# Tuning a minibinder against the bacterial protein E1261_15565

Our starting design is a 65-residue minibinder that lies along a loop of the bacterial UPF0225 protein E1261_15565. All structures and outcomes here are computational predictions, and none has been tested in the laboratory.

Target sequence: MLSARCPCGLPATYADCCGALHDGRRTASTAEQLMRSRYSAFVVGDTAYLLRTWHSTTRPPLLELSPNIRWTGLEILATTDGTAFHTEGTVSFRATYRGGSQQENSHFTREHGEWTYVAPAS

Starting design: QLIRVKIPKKEVTAKNFREFVRENALKFAKKNGLKEAEKKLKKAKKPQMTGYYKGDYFYPQVLLQ

The predicted pose of the binder on its target:
């Protein structure tokens, strides 16, 4: 797991990529980085990371991740704003799994200086 | 296929989350003729259920395999 390629699709190991965000060594610098790290959290089942990176006003009361969803990829389709110098941004993506896919244009904003997932933008 | 329902915020608690969200997703699939989603929801033991609050509502996000 830790020596495997990061699920987010970047050319790095999980440990040196999204794993560093999951274990708190780094925080996301951009909305896209947060999106990639949250996708990887869905893949590895890190519900604590998902909840702590969820905007406090939109966070669900609990998460139920399915161990039976076999994620097969993540494609970033577009972004608006969301750079290290912005406080809001969107990331449009397609996450695929065996038997289906999920597409969303996600809204992100900073909460106490850190990027968080808010909700679907539209 | 995505299930698109909204649930009044006051009706959702951590205790009732799983079954309440499942029931509302089934109602949506039936109302909108989503036969494959309905079959998957009835068969799924532990579908992935997440979601978000917006205004006075909770919007579940249910993934079906």
């Amino acid at each position: 797991m830790l020596s495997a390629r990061c699920p987010c699709g970047l050319p790095a190991t999980y440990a040196d990529c999204c794993g560093a965000l999951h274990d708190g060594r780094r925080t996301a610098s951009t909305a896209e980085q947060l999106m990639r790290s949250r996708y990887s959290a869905f893949v590895v089942g890190d519900t604590a990371y998902l909840l702590r990176t969820w905007h406090s006003t939109t966070r669900p009361p609990l998460l139920e991740l399915s161990p039976n969803i076999r994620w097969t990829g993540l494609e970033i389709l577009a972004t608006t704003d969301g750079t290290a110098f912005h406080t809001e941004g969107t990331v449009s993506f397609r996450a695929t799994y065996r038997g289906g896919s999920q597409q969303e244009n996600s809204h992100f904003t900073r909460e106490h200086g850190e990027w968080t997932y808010v909700a679907p933008a539209s | 296929q995505l299930i698109r329902v909204k649930i009044p915020k006051k009706e959702v608690t951590a205790k009732n989350f799983r079954e309440f969200v499942r029931e509302n997703a089934l109602k949506f699939a039936k109302k909108n003729g989503l036969k494959e989603a309905e079959k998957k929801l009835k068969k799924a033991k532990k579908p992935q259920m997440t979601g978000y609050y917006k205004g006075d509502y909770f919007y579940p996000q249910v993934l079906l395999q």

The binder meets the target's loop from Thr58 to Ser66 through its second and third strands, with backbone hydrogen bonds from Met49 to target Glu64 and from Tyr53 to target Thr58. From the binder's first helix, Phe17 rests on target Pro61 and Leu62, and Arg18 forms a salt bridge with target Glu64. On the fourth strand, binder Leu63 lies against target Trp71, Tyr97 and Gln102.

Every mutation below is in the binder, and each variant is built on and compared with the best design so far.

## Variant 1: Gly51

We begin with isoleucine in place of Gly51, a loop residue that just grazes target Trp54, Thr58 and Pro60. The variant ranks worse and has no reliable bound pose. A β-branched side chain may be too bulky here, or the loop may need glycine's backbone freedom.

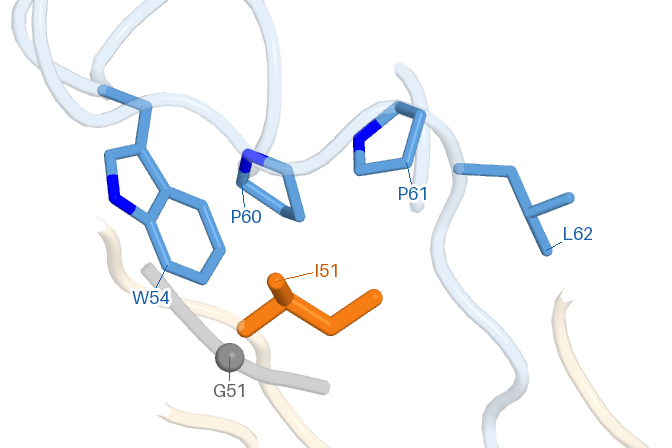
Isoleucine in place of Gly51, overlaid on the earlier pose near target Trp54, Pro60, Pro61 and Leu62, with the old side chain gray, the new one orange and target residues blue. The close-ups each come from a single predicted structure, whose polar contacts are dashed; the text goes by what most predictions agree on, which may be fewer bonds.

## Variant 2: Tyr52

Tyr52, on the third strand, lies against target Ala119 and Pro120. Proline in its place is predicted to destabilize the complex, and the binder cannot be placed with confidence. Proline removes both the aromatic ring and a backbone NH, so packing and strand geometry may both suffer.

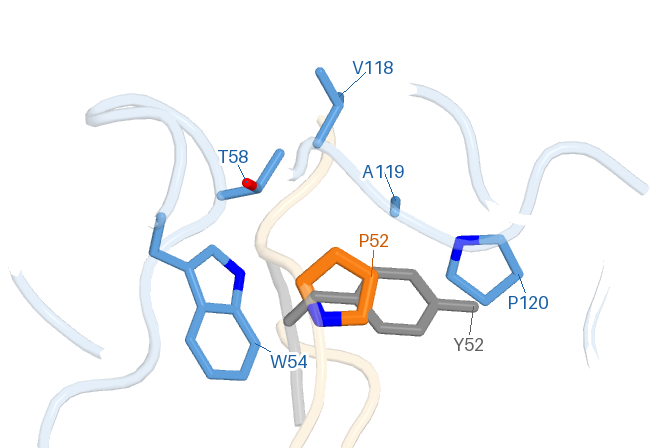
Proline in place of Tyr52, overlaid on the earlier pose near target Trp54, Ala119 and Pro120.

## Variant 3: Gln48

Next comes phenylalanine in place of Gln48, which sits on the second strand against target Phe42, Leu65 and Ser66 and hydrogen-bonds to the Ser66 backbone. Predicted binding is reduced, and the pose becomes uncertain. Although the neighbors are largely hydrophobic, a rigid ring may fit poorly, and it cannot replace the amide's hydrogen bond.

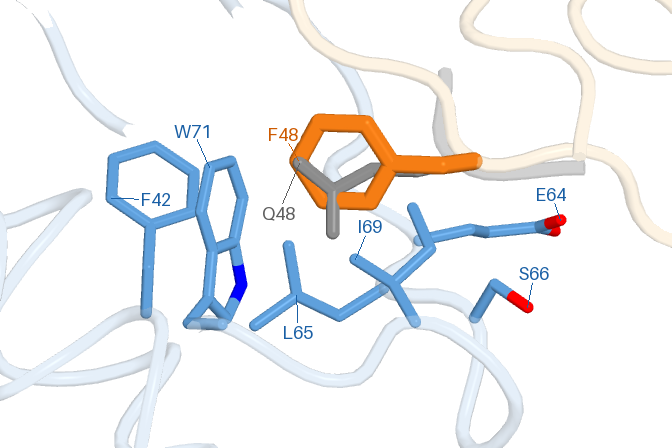
Phenylalanine in place of Gln48, with target Phe42, Leu65 and Ser66.

## Variant 4: Tyr52

Aspartate in place of Tyr52 sets a short, charged side chain where the ring covers target Ala119 and Pro120. This ranks worse, with no dependable pose. A carboxylate is costly to strip of water, and this nonpolar patch probably offers little in return.

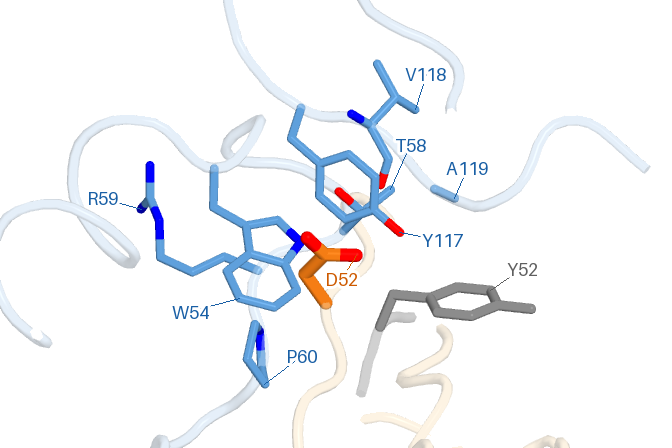
Aspartate in place of Tyr52, overlaid on the earlier pose near target Trp54, Val118 and Ala119.

## Variant 5: Tyr52

Glutamine in place of Tyr52 offers the same target pair, Ala119 and Pro120, a neutral amide. Predicted binding is reduced, and no convincing pose emerges. Since proline, aspartate and glutamine all fall short, the likely common cause is loss of the ring, a good partner for the target's proline.

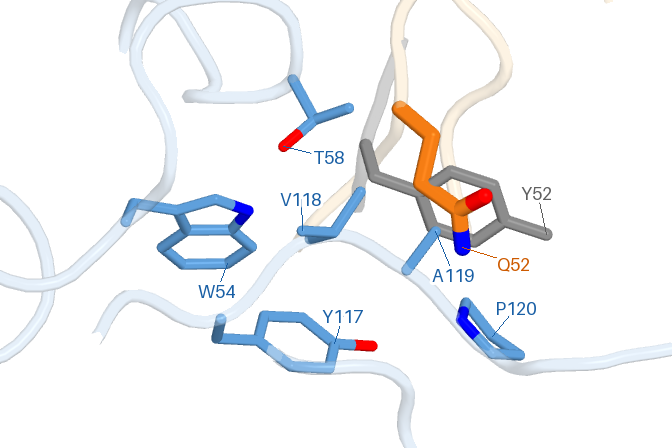
Glutamine in place of Tyr52, with target Val118, Ala119 and Pro120.

## Variant 6: Thr13 and Gln65

This variant combines serine in place of Thr13, a loop residue with no steady target contact, and threonine in place of Gln65, which brushes target Asn68, Ile69 and Tyr97. The pair is predicted to stabilize the complex, and both mutations are carried forward. Ser13 just reaches target Pro61, while Thr65 settles against target Ile69 and Tyr97. That packing may help, but neither mutation can be credited alone.

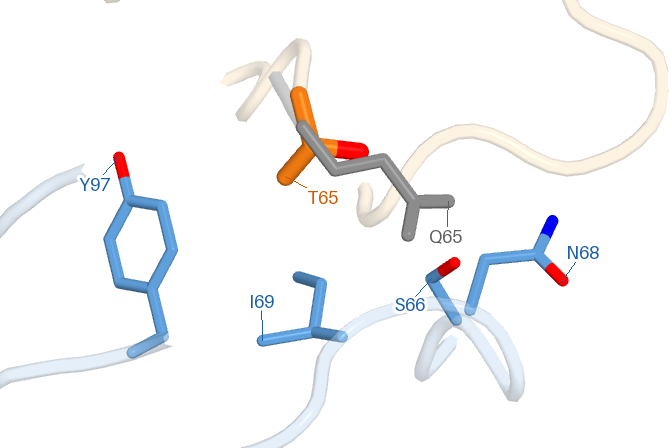
Threonine in place of Gln65, with target Asn68, Ile69 and Tyr97.

## Variant 7: Tyr53

Tyr53, on the third strand, lies along the target from Thr58 to Pro61 and makes a backbone hydrogen bond with Thr58. With glycine in its place, predicted binding is greatly improved, and this becomes the best design so far.

The backbone bond survives, but the ring's packing goes. Binder Phe58 also leaves target Pro60, binder Gln61 loses its hydrogen bond to target Glu104, and binder Thr65 leaves target Ile69. Lost contacts do not explain a gain; perhaps glycine relieves crowding or lets the strand adopt a more comfortable shape.

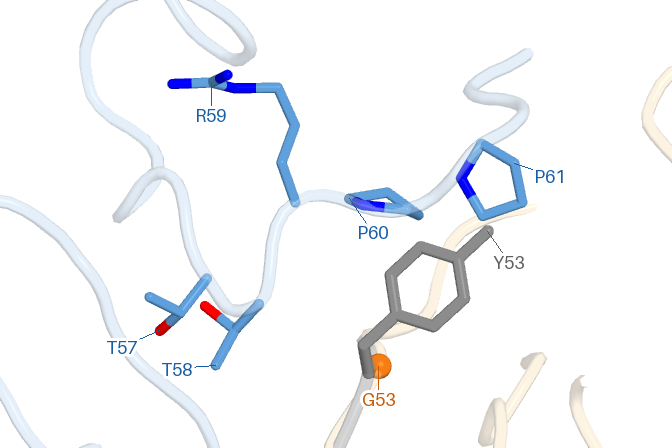
Glycine in place of Tyr53, with target Thr58, Arg59, Pro60 and Pro61.

## Variant 8: Gly53

Now we put aspartate in place of Gly53, whose contact is the backbone bond to target Thr58. The variant ranks far worse and yields no trustworthy pose. Target Arg59 is nearby, but any attraction seems outweighed by the cost of having a side chain here.

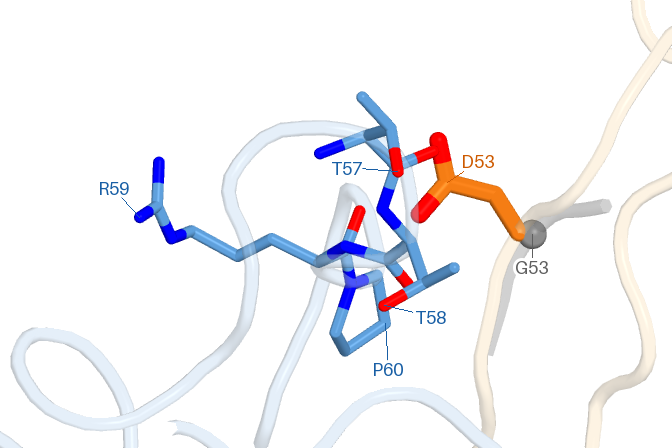
Aspartate in place of Gly53, overlaid on the earlier pose near target Thr58, Arg59 and Pro60.

## Variant 9: Thr65

Glutamine in place of Thr65, which now rests on target Tyr97, restores the original terminal residue. Predicted binding is essentially unchanged, so threonine stays. Gln65 lies against target Asn68 and Ile69 and hydrogen-bonds to the backbone of target Arg98. The two arrangements appear equivalent, which cautions against crediting threonine for variant 6, although position 53 has changed since then.

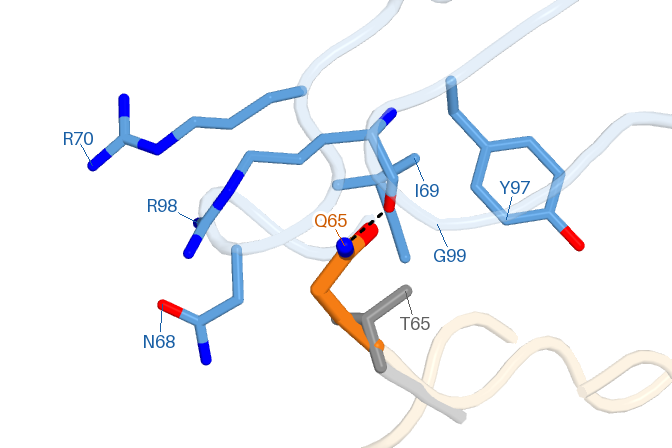
Glutamine in place of Thr65, with target Asn68, Ile69, Tyr97 and Arg98.

## Variant 10: Gly53 and Gln61

Here we pair leucine in place of Gly53, backbone-bonded to target Thr58, with arginine in place of Gln61, a fourth-strand residue lightly touching target Gln102. Together they are predicted to destabilize the complex severely, leaving the pose unresolved. Leucine may crowd the target's loop, and arginine adds length and charge, but this variant cannot separate the two effects.

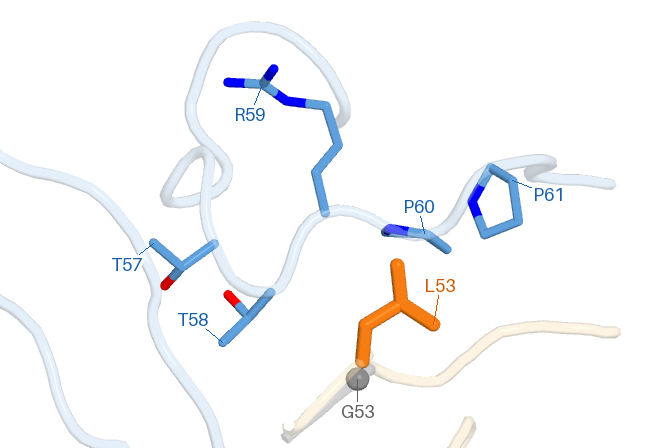
Leucine in place of Gly53, with target Thr58, Arg59, Pro60 and Pro61.

## Variant 11: Thr50

On the second strand, Thr50 sits against target Phe42 and Leu63. Leucine in its place ranks far worse, with no well-defined binding mode. The hydrophobic neighbors would seem to suit leucine, so the difficulty may be shape: threonine is compact, and its β-branch favors a strand.

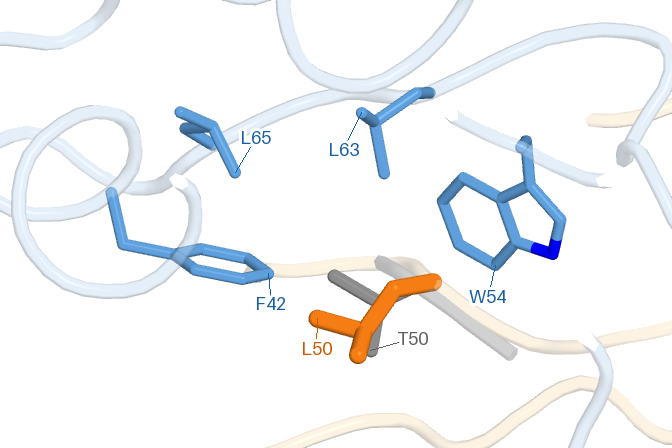
Leucine in place of Thr50, with target Phe42, Trp54, Leu63 and Leu65.

## Variant 12: Lys46 and Thr50

We combine tyrosine in place of Lys46, a loop residue skimming target Glu64, with aspartate in place of Thr50, which contacts target Phe42 and Leu63. Predicted binding is sharply reduced. Tyr46 only grazes target Ser66, and Asp50 keeps Phe42 but loses Leu63, while binder Met49 gains packing against target Glu64. A charge among hydrophobic residues is a plausible cause, though the tyrosine may contribute.

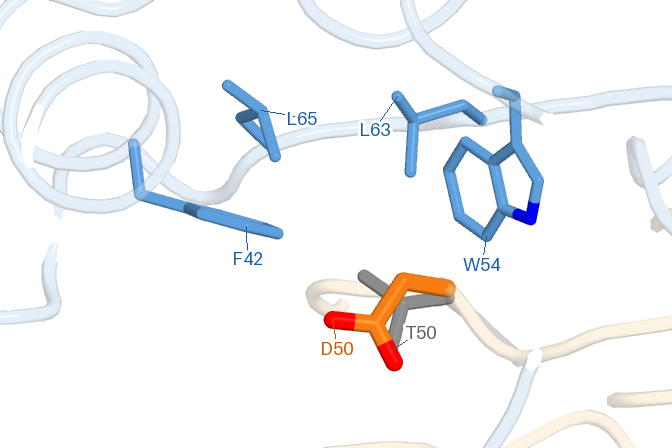
Aspartate in place of Thr50, with target Phe42, Trp54, Leu63 and Leu65.

## Variant 13: Arg4

Arg4, on the first strand, makes only glancing contact with target Gln103. Histidine in its place ranks about the same and is not kept. His4 has no persistent target contact, suggesting that the arginine contributes little.

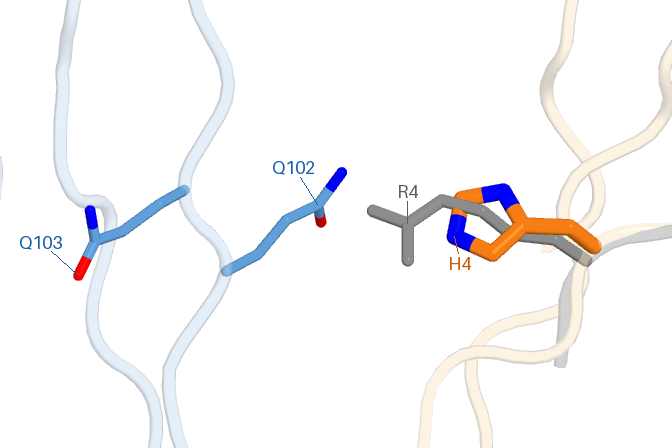
Histidine in place of Arg4, with target Gln102 and Gln103.

## Variant 14: Phe17

Tyrosine in place of Phe17 adds a hydroxyl to the helix residue resting on target Pro61 and Leu62. Predicted binding is improved, and this is now the best design so far. Tyr17 keeps the same partners, so the contacts do not explain the gain. The hydroxyl may simply suit a ring edge exposed to water.

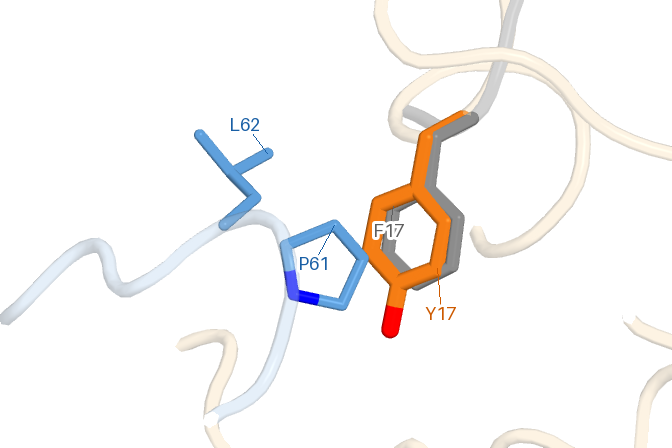
Tyrosine in place of Phe17, with target Pro61 and Leu62.

## Variant 15: Arg4

Serine in place of Arg4 shortens a side chain that now brushes target Gln102 and Gln103. The ranking hardly moves, and arginine stays. Ser4 makes no lasting target contact, and binder Gln61 loses a hydrogen bond it has been making to target Gln102. Neither interaction appears to matter much.

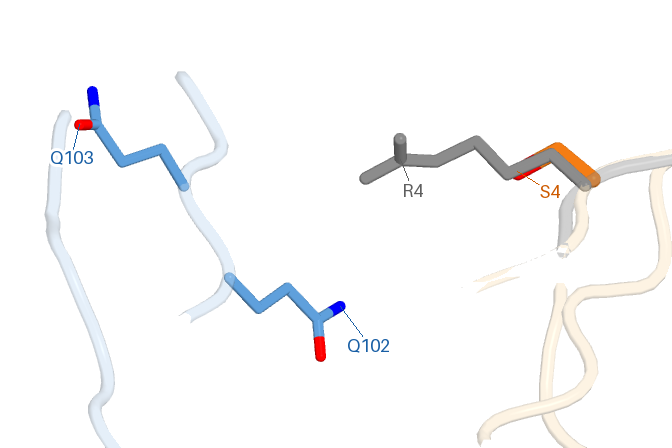
Serine in place of Arg4, with target Gln102 and Gln103.

## Variant 16: Gly53

This time leucine in place of Gly53, the backbone partner of target Thr58, is the only mutation. It is predicted to destabilize the complex greatly. Leu53 keeps the backbone bond and adds packing against target Thr58, Arg59 and Pro61. Elsewhere, binder Arg18 loses target Leu62, binder Thr50 loses target Phe42, and binder Gln61 switches its hydrogen bond from target Gln102 to Glu104.

Tyr53 also went with that Glu104 bond, suggesting that a bulky side chain here shifts the binder into a poorer fit. Leucine alone could therefore account for variant 10.

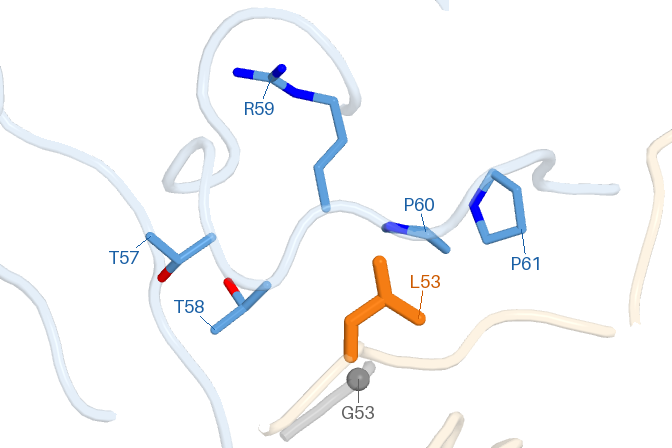
Leucine in place of Gly53, with target Thr58, Arg59, Pro60 and Pro61.

## The final design

The best design overall is variant 14, which carries Ser13, Tyr17, Gly53 and Thr65. It ranks far better than the start, and its interface is predicted with confidence.

Final design: QLIRVKIPKKEVSAKNYREFVRENALKFAKKNGLKEAEKKLKKAKKPQMTGYGKGDYFYPQVLLT

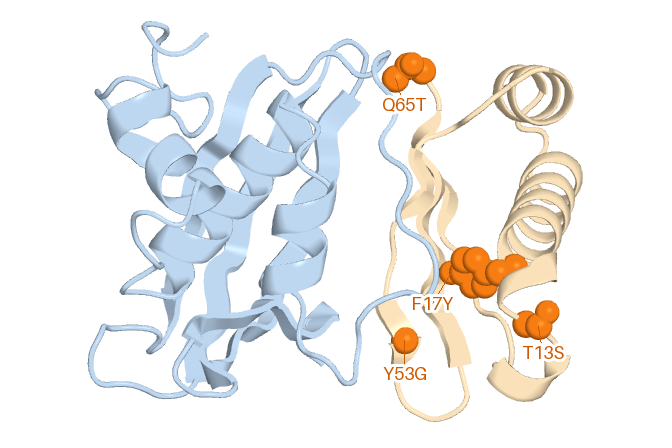
The final complex, with the target pale blue, the binder pale orange and the side chains that differ from the start as orange spheres.

## What this target wants

The predictions favor a binder that lies close along the target's loop, with backbone hydrogen bonds to target Thr58 and Glu64. Glycine at binder position 53 gives the largest gain, outranking tyrosine, aspartate and leucine. Glycine is also preferred to isoleucine at 51.

Around these, the predictions favor a hydrogen-bonding glutamine at binder position 48, a compact threonine at 50 against target Phe42 and Leu63, and an aromatic ring at 52 over target Ala119 and Pro120. At binder position 17, tyrosine outranks phenylalanine against target Pro61 and Leu62. The salt bridge from binder Arg18 and the hydrophobic packing of binder Leu63 persist, though neither residue is varied. Binder positions 4 and 65 tolerate the polar alternatives tried.

The changes to avoid, on these predictions, are added bulk at 48, 50, 51 or 53, loss of the ring at 52, and probably charge against the nonpolar patches facing 50 and 52.